The target is the (d)CMP kinase of Gigaspora rosea, or possibly one domain of it. The site is a mostly helical surface of nonpolar side chains mixed with glutamates and lysines, bordered by strands and loops.

Target sequence: MINIAIDGPTASGKTTVGKLIAENFNYQFIDTENILNEINTIIKNLSEEDYFYSEQQAAKLSKNVELCEKINSFLCEITKEKGFVVVGRDVTFNILPDAEIKIFLSADIDIRALRRARQLKLNNITNDIWLDILNQDSKSFALIEEAKKVSKIIDTTNLTLANIVDMVLTQLTN

The starting binder, a 71-residue minibinder: SEFAKILRKYSKDRDAIDELMEAMFELYLEENGLDLEDEDYDEELLEELREEFEEEFEDWIDNPNGDEDDQ

Backbone model:
Amino acid sequence: MINIAIDGPTASGKTTVGKLIAENFNYQFIDTENILNEINTIIKNLSEEDYFYSEQQAAKLSKNVELCEKINSFLCEITKEKGFVVVGRDVTFNILPDAEIKIFLSADIDIRALRRARQLKLNNITNDIWLDILNQDSKSFALIEEAKKVSKIIDTTNLTLANIVDMVLTQLTN
Amino acid sequence: SEFAKILRKYSKDRDAIDELMEAMFELYLEENGLDLEDEDYDEELLEELREEFEEEFEDWIDNPNGDEDDQ
């Protein structure tokens, strides 16, 4: 058994590709962005007591970094058993630096915006989608550059889901 | 919850789960404006918040398929 790490920007197809690869090998699938969303939901649900106040964004950002480090340490520990497909933005170098297979999925920004609009069941790319993708790309620039340095890059701009999966599976058999 | 299932399946001891719970509790306090360095904080209130948080965390771990009424 091996570990497979897949990084990529918003709407690169990494979650769907990662799930299909995990199903093909009967491996465990982990989406690191989904983990953060689950945790944030729990914290927000508990935070509705009247005696709390809104506080500084800087303090919130600081605690998010510490939480991410604890999540990454946990994932690094459990994946020592192998048999995981983990997707995210810094998995190939922060979580699974020793993964046997490291892939970075890329796509042109206009294609990622179209994919995002389709995910949201919209007829066109709204300004909110453009702003979200541009903001995410700007915040993730350093992570993207690090992931590309250690990964096989697959440009998905003109590829179908089936093509991308076939290319990843071919990488595993070489 | 997919992460709760992962925690239950792959955590062989409580150390990693407890470290995660502590990090989540610290973020919970920050989201709600509590500063542990403030000597005016109510220790009994803080302990009640910890117990409530830990109970919710353990319920989340033990019931990963719990009802979701958020659509």

Every structure and outcome here was computed, and none was measured. Each trial mutated the binder and was compared with the running best, initially the starting design. At the start, the binder's first helix lay against target I30, I35, F74 and I78, its second ran past target I39, I43 and L67, and its third reached target I42 and L46.

Trial 1 made L34F, and the design ranked about the same. Binder L34, in the loop after the second helix, had rested against target F52. The phenylalanine found no stable partner, and binder L45 also lost touch with target Y51. These contacts apparently contributed little, and the starting design remained the running best.

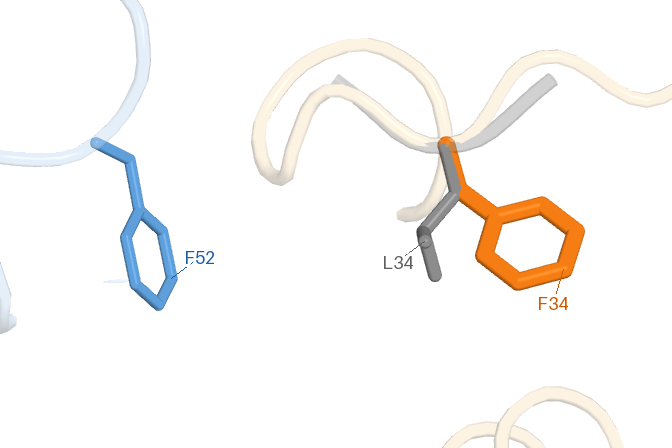
L34F near target F52, with the old side chain in gray, the new one in orange and target residues in blue. Dashes in these pictures mark polar contacts in a single prediction; only those that persist from model to model count as bonds in the text.

Trial 2 combined F3Y, A23V and W60F, and predicted binding was far weaker. Binder F3, in the first helix, had sat against target I35, I39 and F74. Binder A23, in the second, had met target L67 and K70, and binder W60, in the third, had covered target I42. The variant could not be placed reliably, so its contacts are unknown. A hydroxyl among nonpolar residues, a branched side chain in a helix and a smaller ring are all plausible costs, but the trial could not separate them.

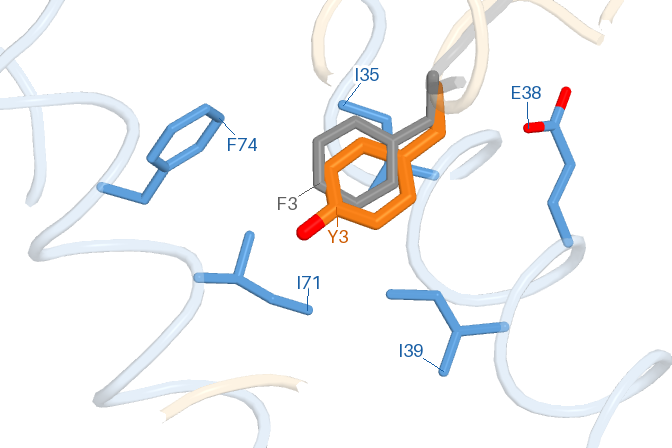
F3Y, shown with target I35, E38, I39, I71 and F74.

Trial 3 tried I6L alone, with no real change in rank. In the first helix, binder I6 had touched both target I30 and F74, whereas leucine reached only I30. Binder Y10 also lost target Q28. Leucine is just as large and nonpolar but branches farther from the backbone, a difference this design seemed to tolerate. The mutation was not kept.

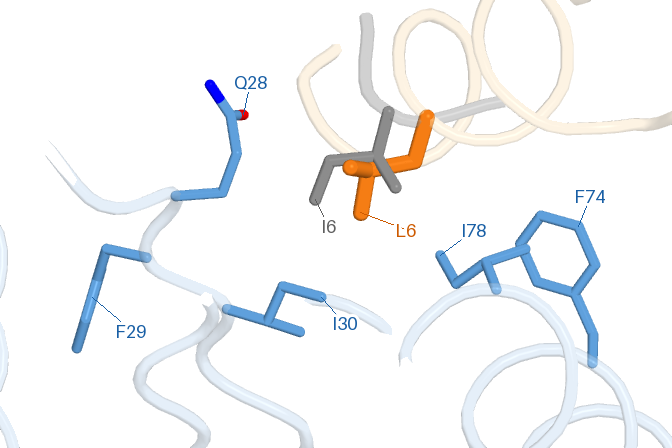
I6L among target Q28, F29, I30, F74 and I78.

With Y10E, L45M and F53Y in trial 4, the modelled interface deteriorated. Binder Y10, in the first helix, had lain across target Q28, I78 and F84. Glutamate touched target F74 and I78 but brought its negative charge close to target E81. In the third helix, methionine did not hold the contact binder L45 had made with target Y51, and Y53 only grazed target L46, where F53 had packed. Charge repulsion and poorer nonpolar coverage could both have contributed.

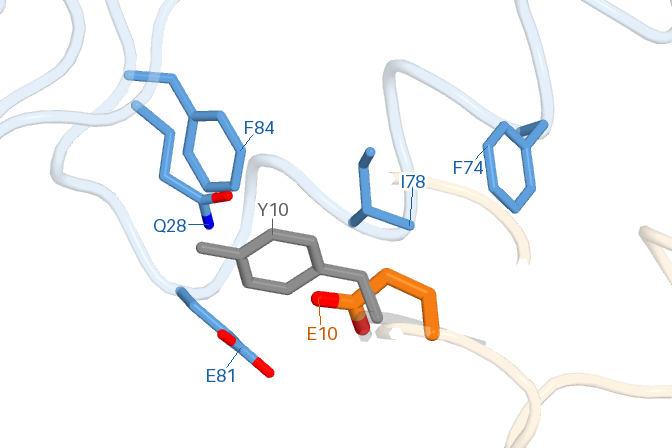
Y10E with target Q28, F74, I78, E81 and F84.

Trial 5 brought together E2Q, I6L and L34I, and predicted binding was essentially unchanged. Binder Q2, at the start of the first helix, kept the backbone hydrogen bond to target E38 and added a hydrogen bond to the backbone of target F29. Binder L6 again reached target I30 without F74, and binder I34 let go of target F52. Gains and losses may have cancelled, or may all have been minor. None of these mutations was carried forward.

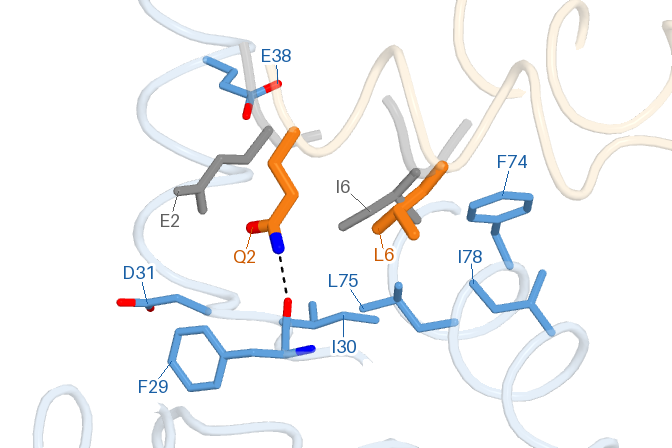
I6L and E2Q, with target F29, I30, D31, E38, F74, L75 and I78.

In trial 6, the single mutation E56L made the design rank better. Binder E56, in the third helix, had leaned on target L46. The leucine settled against target N45 instead, and the whole binder shifted. Binder E19 now met target K70, binder M24 met target I43 and binder E31 met target K44, while the salt bridge from binder E26 to target K63 disappeared. Leucine favors helices and is easier to shield from water than a carboxylate, which may suit this edge of the site, though the gain could also have come from the new seating. This design became the running best.

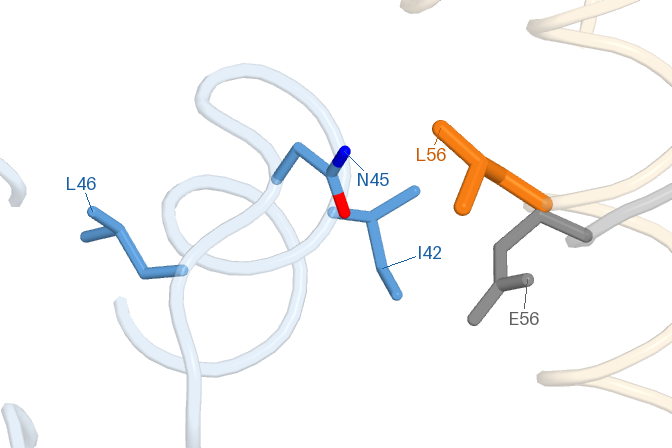
E56L beside target I42, N45 and L46.

Trial 7 added A23I, and predicted binding weakened. Binder A23 had touched only target L67 in the running best, while isoleucine reached target E66, L67 and K70. The binder moved again, however, with its M24 losing target I42, its L27 losing target N64 and its Y10 losing target Q28. In this setting, the extra bulk may have gained local contact at the expense of the fit elsewhere. The mutation was set aside.

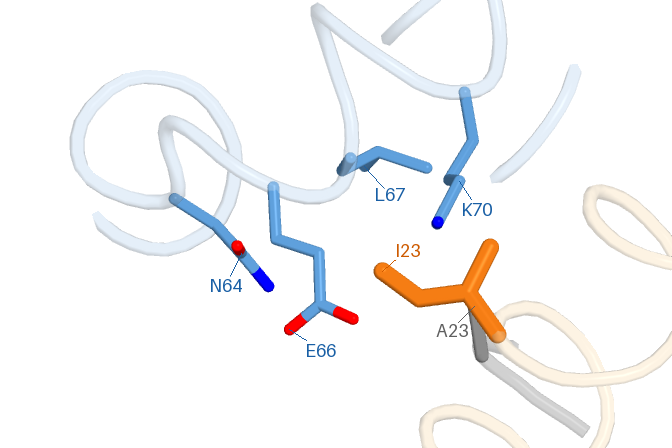
A23I facing target N64, E66, L67 and K70.

Trial 8, with A4H, L27N and W60M, ranked far worse. Binder A4, in the first helix, had only brushed target E38. Binder L27, in the second, had packed against target I43 and N64, and binder W60 against target I42. No dependable binding arrangement emerged. Asparagine is a poor partner for isoleucine and methionine lacks tryptophan's broad face, so lost nonpolar packing is a reasonable guess, without any one mutation being singled out.

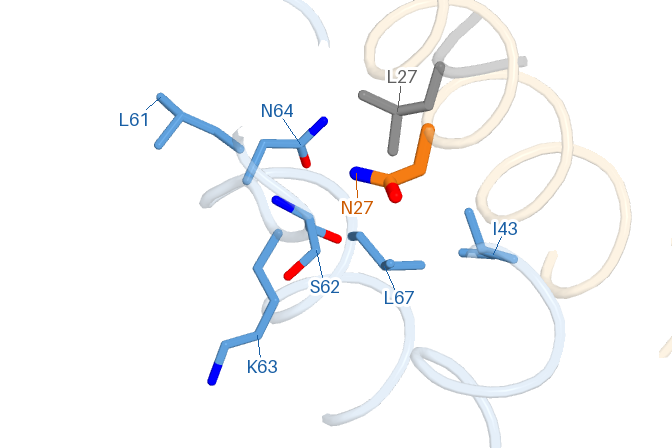
L27N with target I43, L61, S62, K63, N64 and L67.

Trial 9 made I6L, E26H and E68D, and the modelled interface deteriorated. In the second helix, binder E26 had sat near the like charge of target E66, and histidine replaced that repulsion with a hydrogen bond and packing. But binder L6 again missed target F74, and D68, in the binder's tail, lost the faint contact E68 had made with target E48. The binder also shifted, breaking the salt bridge between its E31 and target K44. One attractive new bond evidently did not make up for the rest.

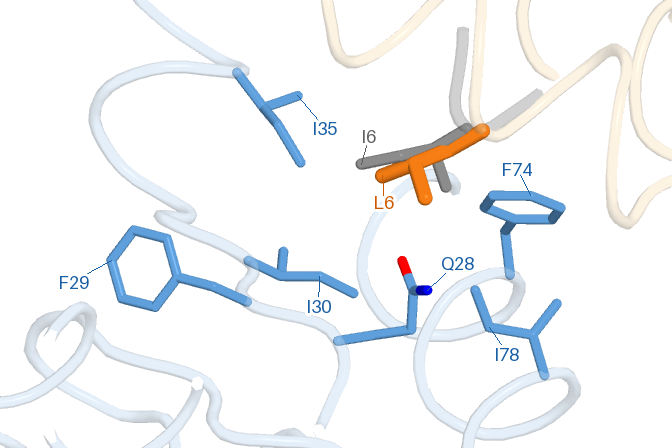
I6L shown against target Q28, F29, I30, I35, F74 and I78.

Predicted binding was also weaker in trial 10, which combined S1K, I6D and E26H. Binder K1, at the N-terminus, only skimmed target E38, as the serine had, and binder H26 again bonded to target E66. Aspartate at binder position 6 hardly reached target I30 and F74, both of which isoleucine had packed against. A short, charged side chain on this nonpolar patch is a likely liability, although it was not tested alone.

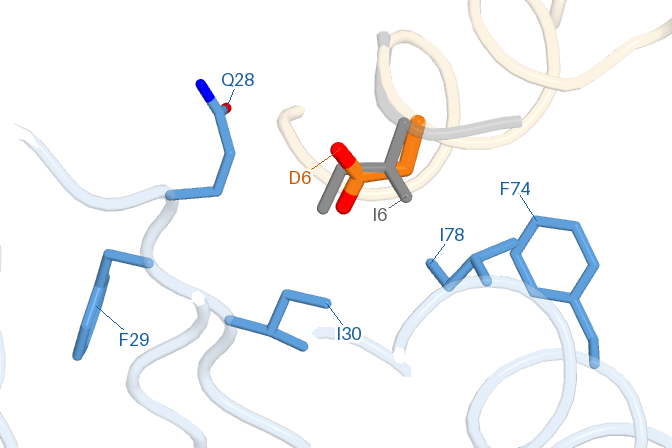
I6D near target Q28, F29, I30, F74 and I78.

Trial 11 tested I6L by itself on the running best, and it ranked worse. Once more, binder L6 kept target I30 but lost F74, and binder Y10 lost target Q28. A new salt bridge from binder E31 to target K60 did not compensate. The same contact losses had been harmless in trial 3, so they do not fully explain the result. Isoleucine's shape may have mattered more once E56L had reseated the binder.

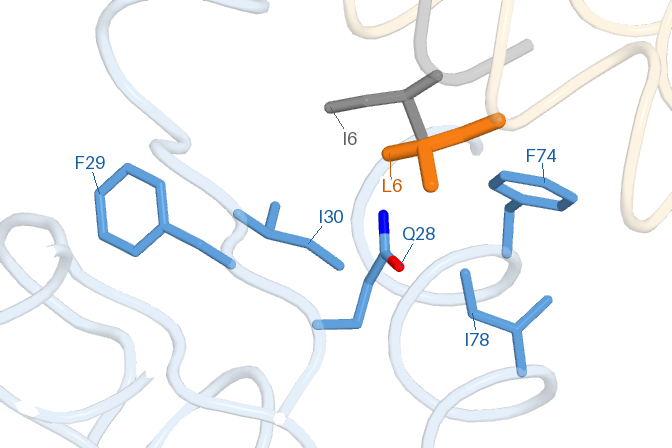
I6L on the E56L design, with target Q28, F29, I30, F74 and I78.

For trial 12 the mutations were F3V, L20Q and E68L, and predicted binding fell sharply. Binder F3 had packed against target I35 and F74. Binder L20, in the second helix, had lain just within reach of target I39, L67 and I71, and binder E68 had grazed target E48. The variant's placement was too uncertain to read contacts from. Shrinking the ring to valine and putting a polar amide near nonpolar residues might each have undermined the center of the interface.

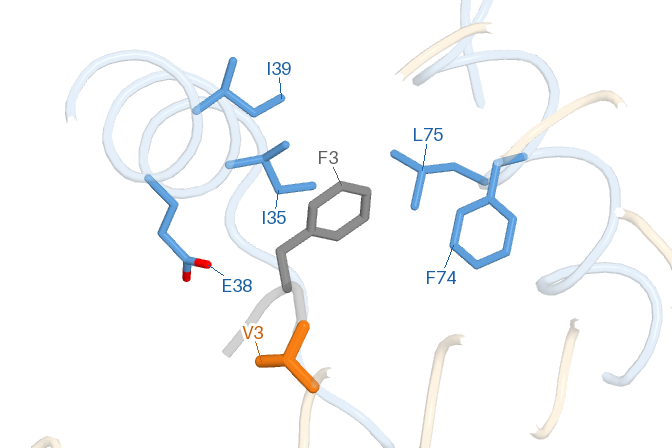
F3V, with the variant laid onto the earlier design's pose, beside target I35, E38, I39, F74 and L75.

Trial 13 introduced S1W, E26F and G66M, and the design ranked worse. Binder W1 spread over target E38, T41 and I42, where serine had scarcely touched E38. Binder F26 removed the charge next to target E66 but found no lasting contact, and neither did M66 in the binder's tail, where glycine had brushed target E48. The contacts do not clearly explain the decline, though leaving large nonpolar side chains without partners may have cost something.

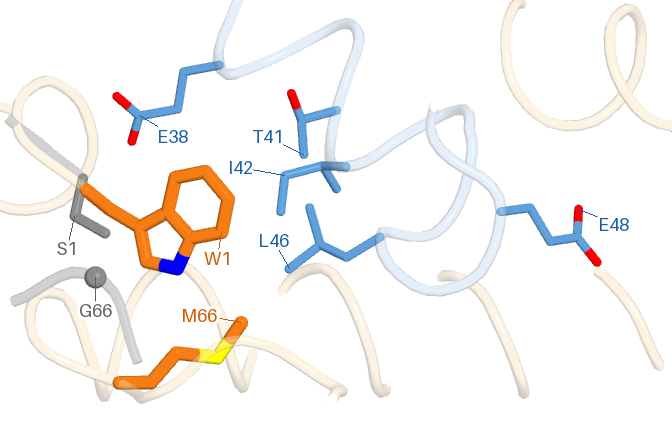
S1W and G66M, with target E38, T41, I42, L46 and E48.

Trial 14 made only W60L, and the modelled interface deteriorated severely. Leucine still touched target I42, as the tryptophan had, but the binder shifted. Binder F3 and L7 both came off target F74, and new hydrogen bonds from binder E2 to target N34 and the backbone of target D31 did not rescue it. The large indole ring probably helped set the position of the whole binder. That would also fit trials 2 and 8, where phenylalanine and methionine took its place alongside other mutations.

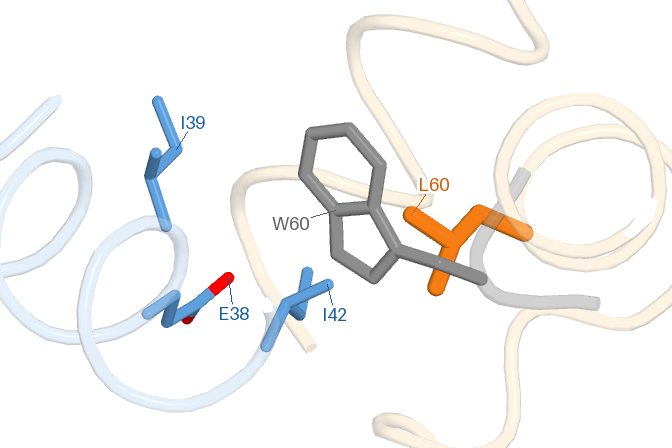
W60L next to target E38, I39 and I42.

Trial 15 combined S11I, A23I and L45E, and predicted binding was stronger. Binder S11, in the loop after the first helix, had hardly reached target F74, while isoleucine packed against target F74, E77 and I78. Binder I23 again met target E66, L67 and K70. Binder position 45 had no steady target contact as either leucine or glutamate. Binder F3 and I6 gave up target F74 but gained target I39 and I78, respectively. Since A23I alone had ranked worse, the benefit depended on one or both of its companions. Better coverage of the target's F74 region by I11 is plausible, but so is an advantage from making position 45 polar. All three mutations were kept.

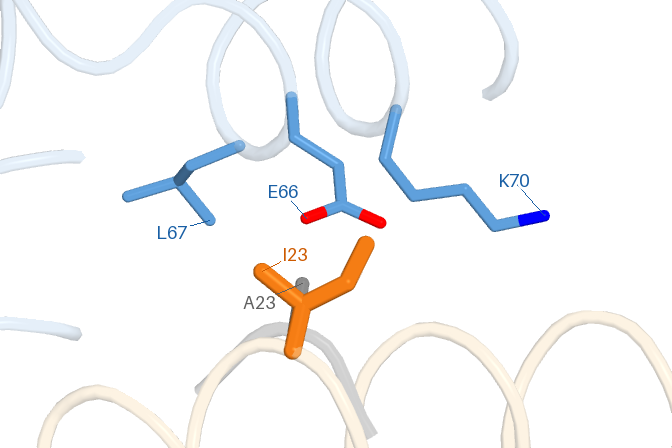
A23I with target E66, L67 and K70.

That design was the overall best. It carried S11I, A23I, L45E and E56L, ranked far better than the start and had a confidently predicted interface.

Final sequence: SEFAKILRKYIKDRDAIDELMEIMFELYLEENGLDLEDEDYDEEELEELREEFEELFEDWIDNPNGDEDDQ

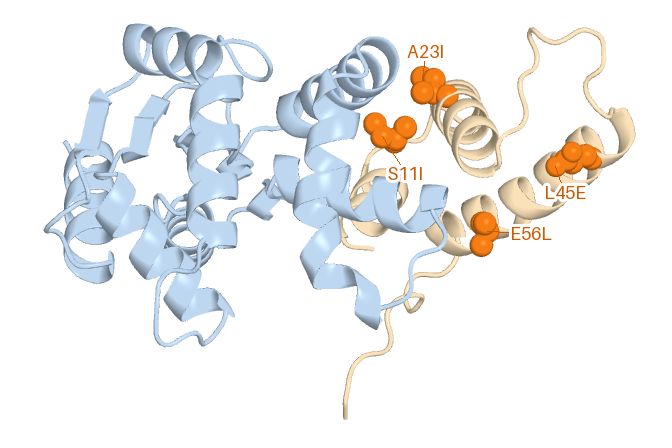
The final complex, with the target in pale blue, the binder in pale orange and the side chains that differ from the start as orange spheres.

For this target, the predictions favor broad nonpolar coverage of neighboring patches. Around target I35, I39, I42 and I43, the best design used binder F3, M24, L27, Y28, F53 and W60. The evidence is clearest for tryptophan at position 60, which in the final model packed against target E38, I39 and I42 and hydrogen-bonded to E38. Around target I30, F74, I78 and F84, it used binder I6, L7, Y10, I11, A16, I17 and L20, with isoleucine preferred over leucine at position 6 once E56L was present. At the margins, the predictions favor leucine over glutamate at binder position 56, and isoleucine at 23 only in company with S11I and L45E. Polar support came from the backbone of binder residues 2 to 4 bonding to target E38, and from a salt bridge between binder E19 and target K70.

The predictions argue most directly against shrinking binder W60. With less certainty, since these mutations came in groups, they also argue against replacing binder F3, putting polar or acidic residues at binder positions 6, 10, 20 or 27, and adding nonpolar bulk where it finds no partner. Extra local contacts, or relief of the repulsion between binder E26 and target E66, did not guarantee stronger predicted binding, so each mutation is best judged by how the whole binder sits afterward.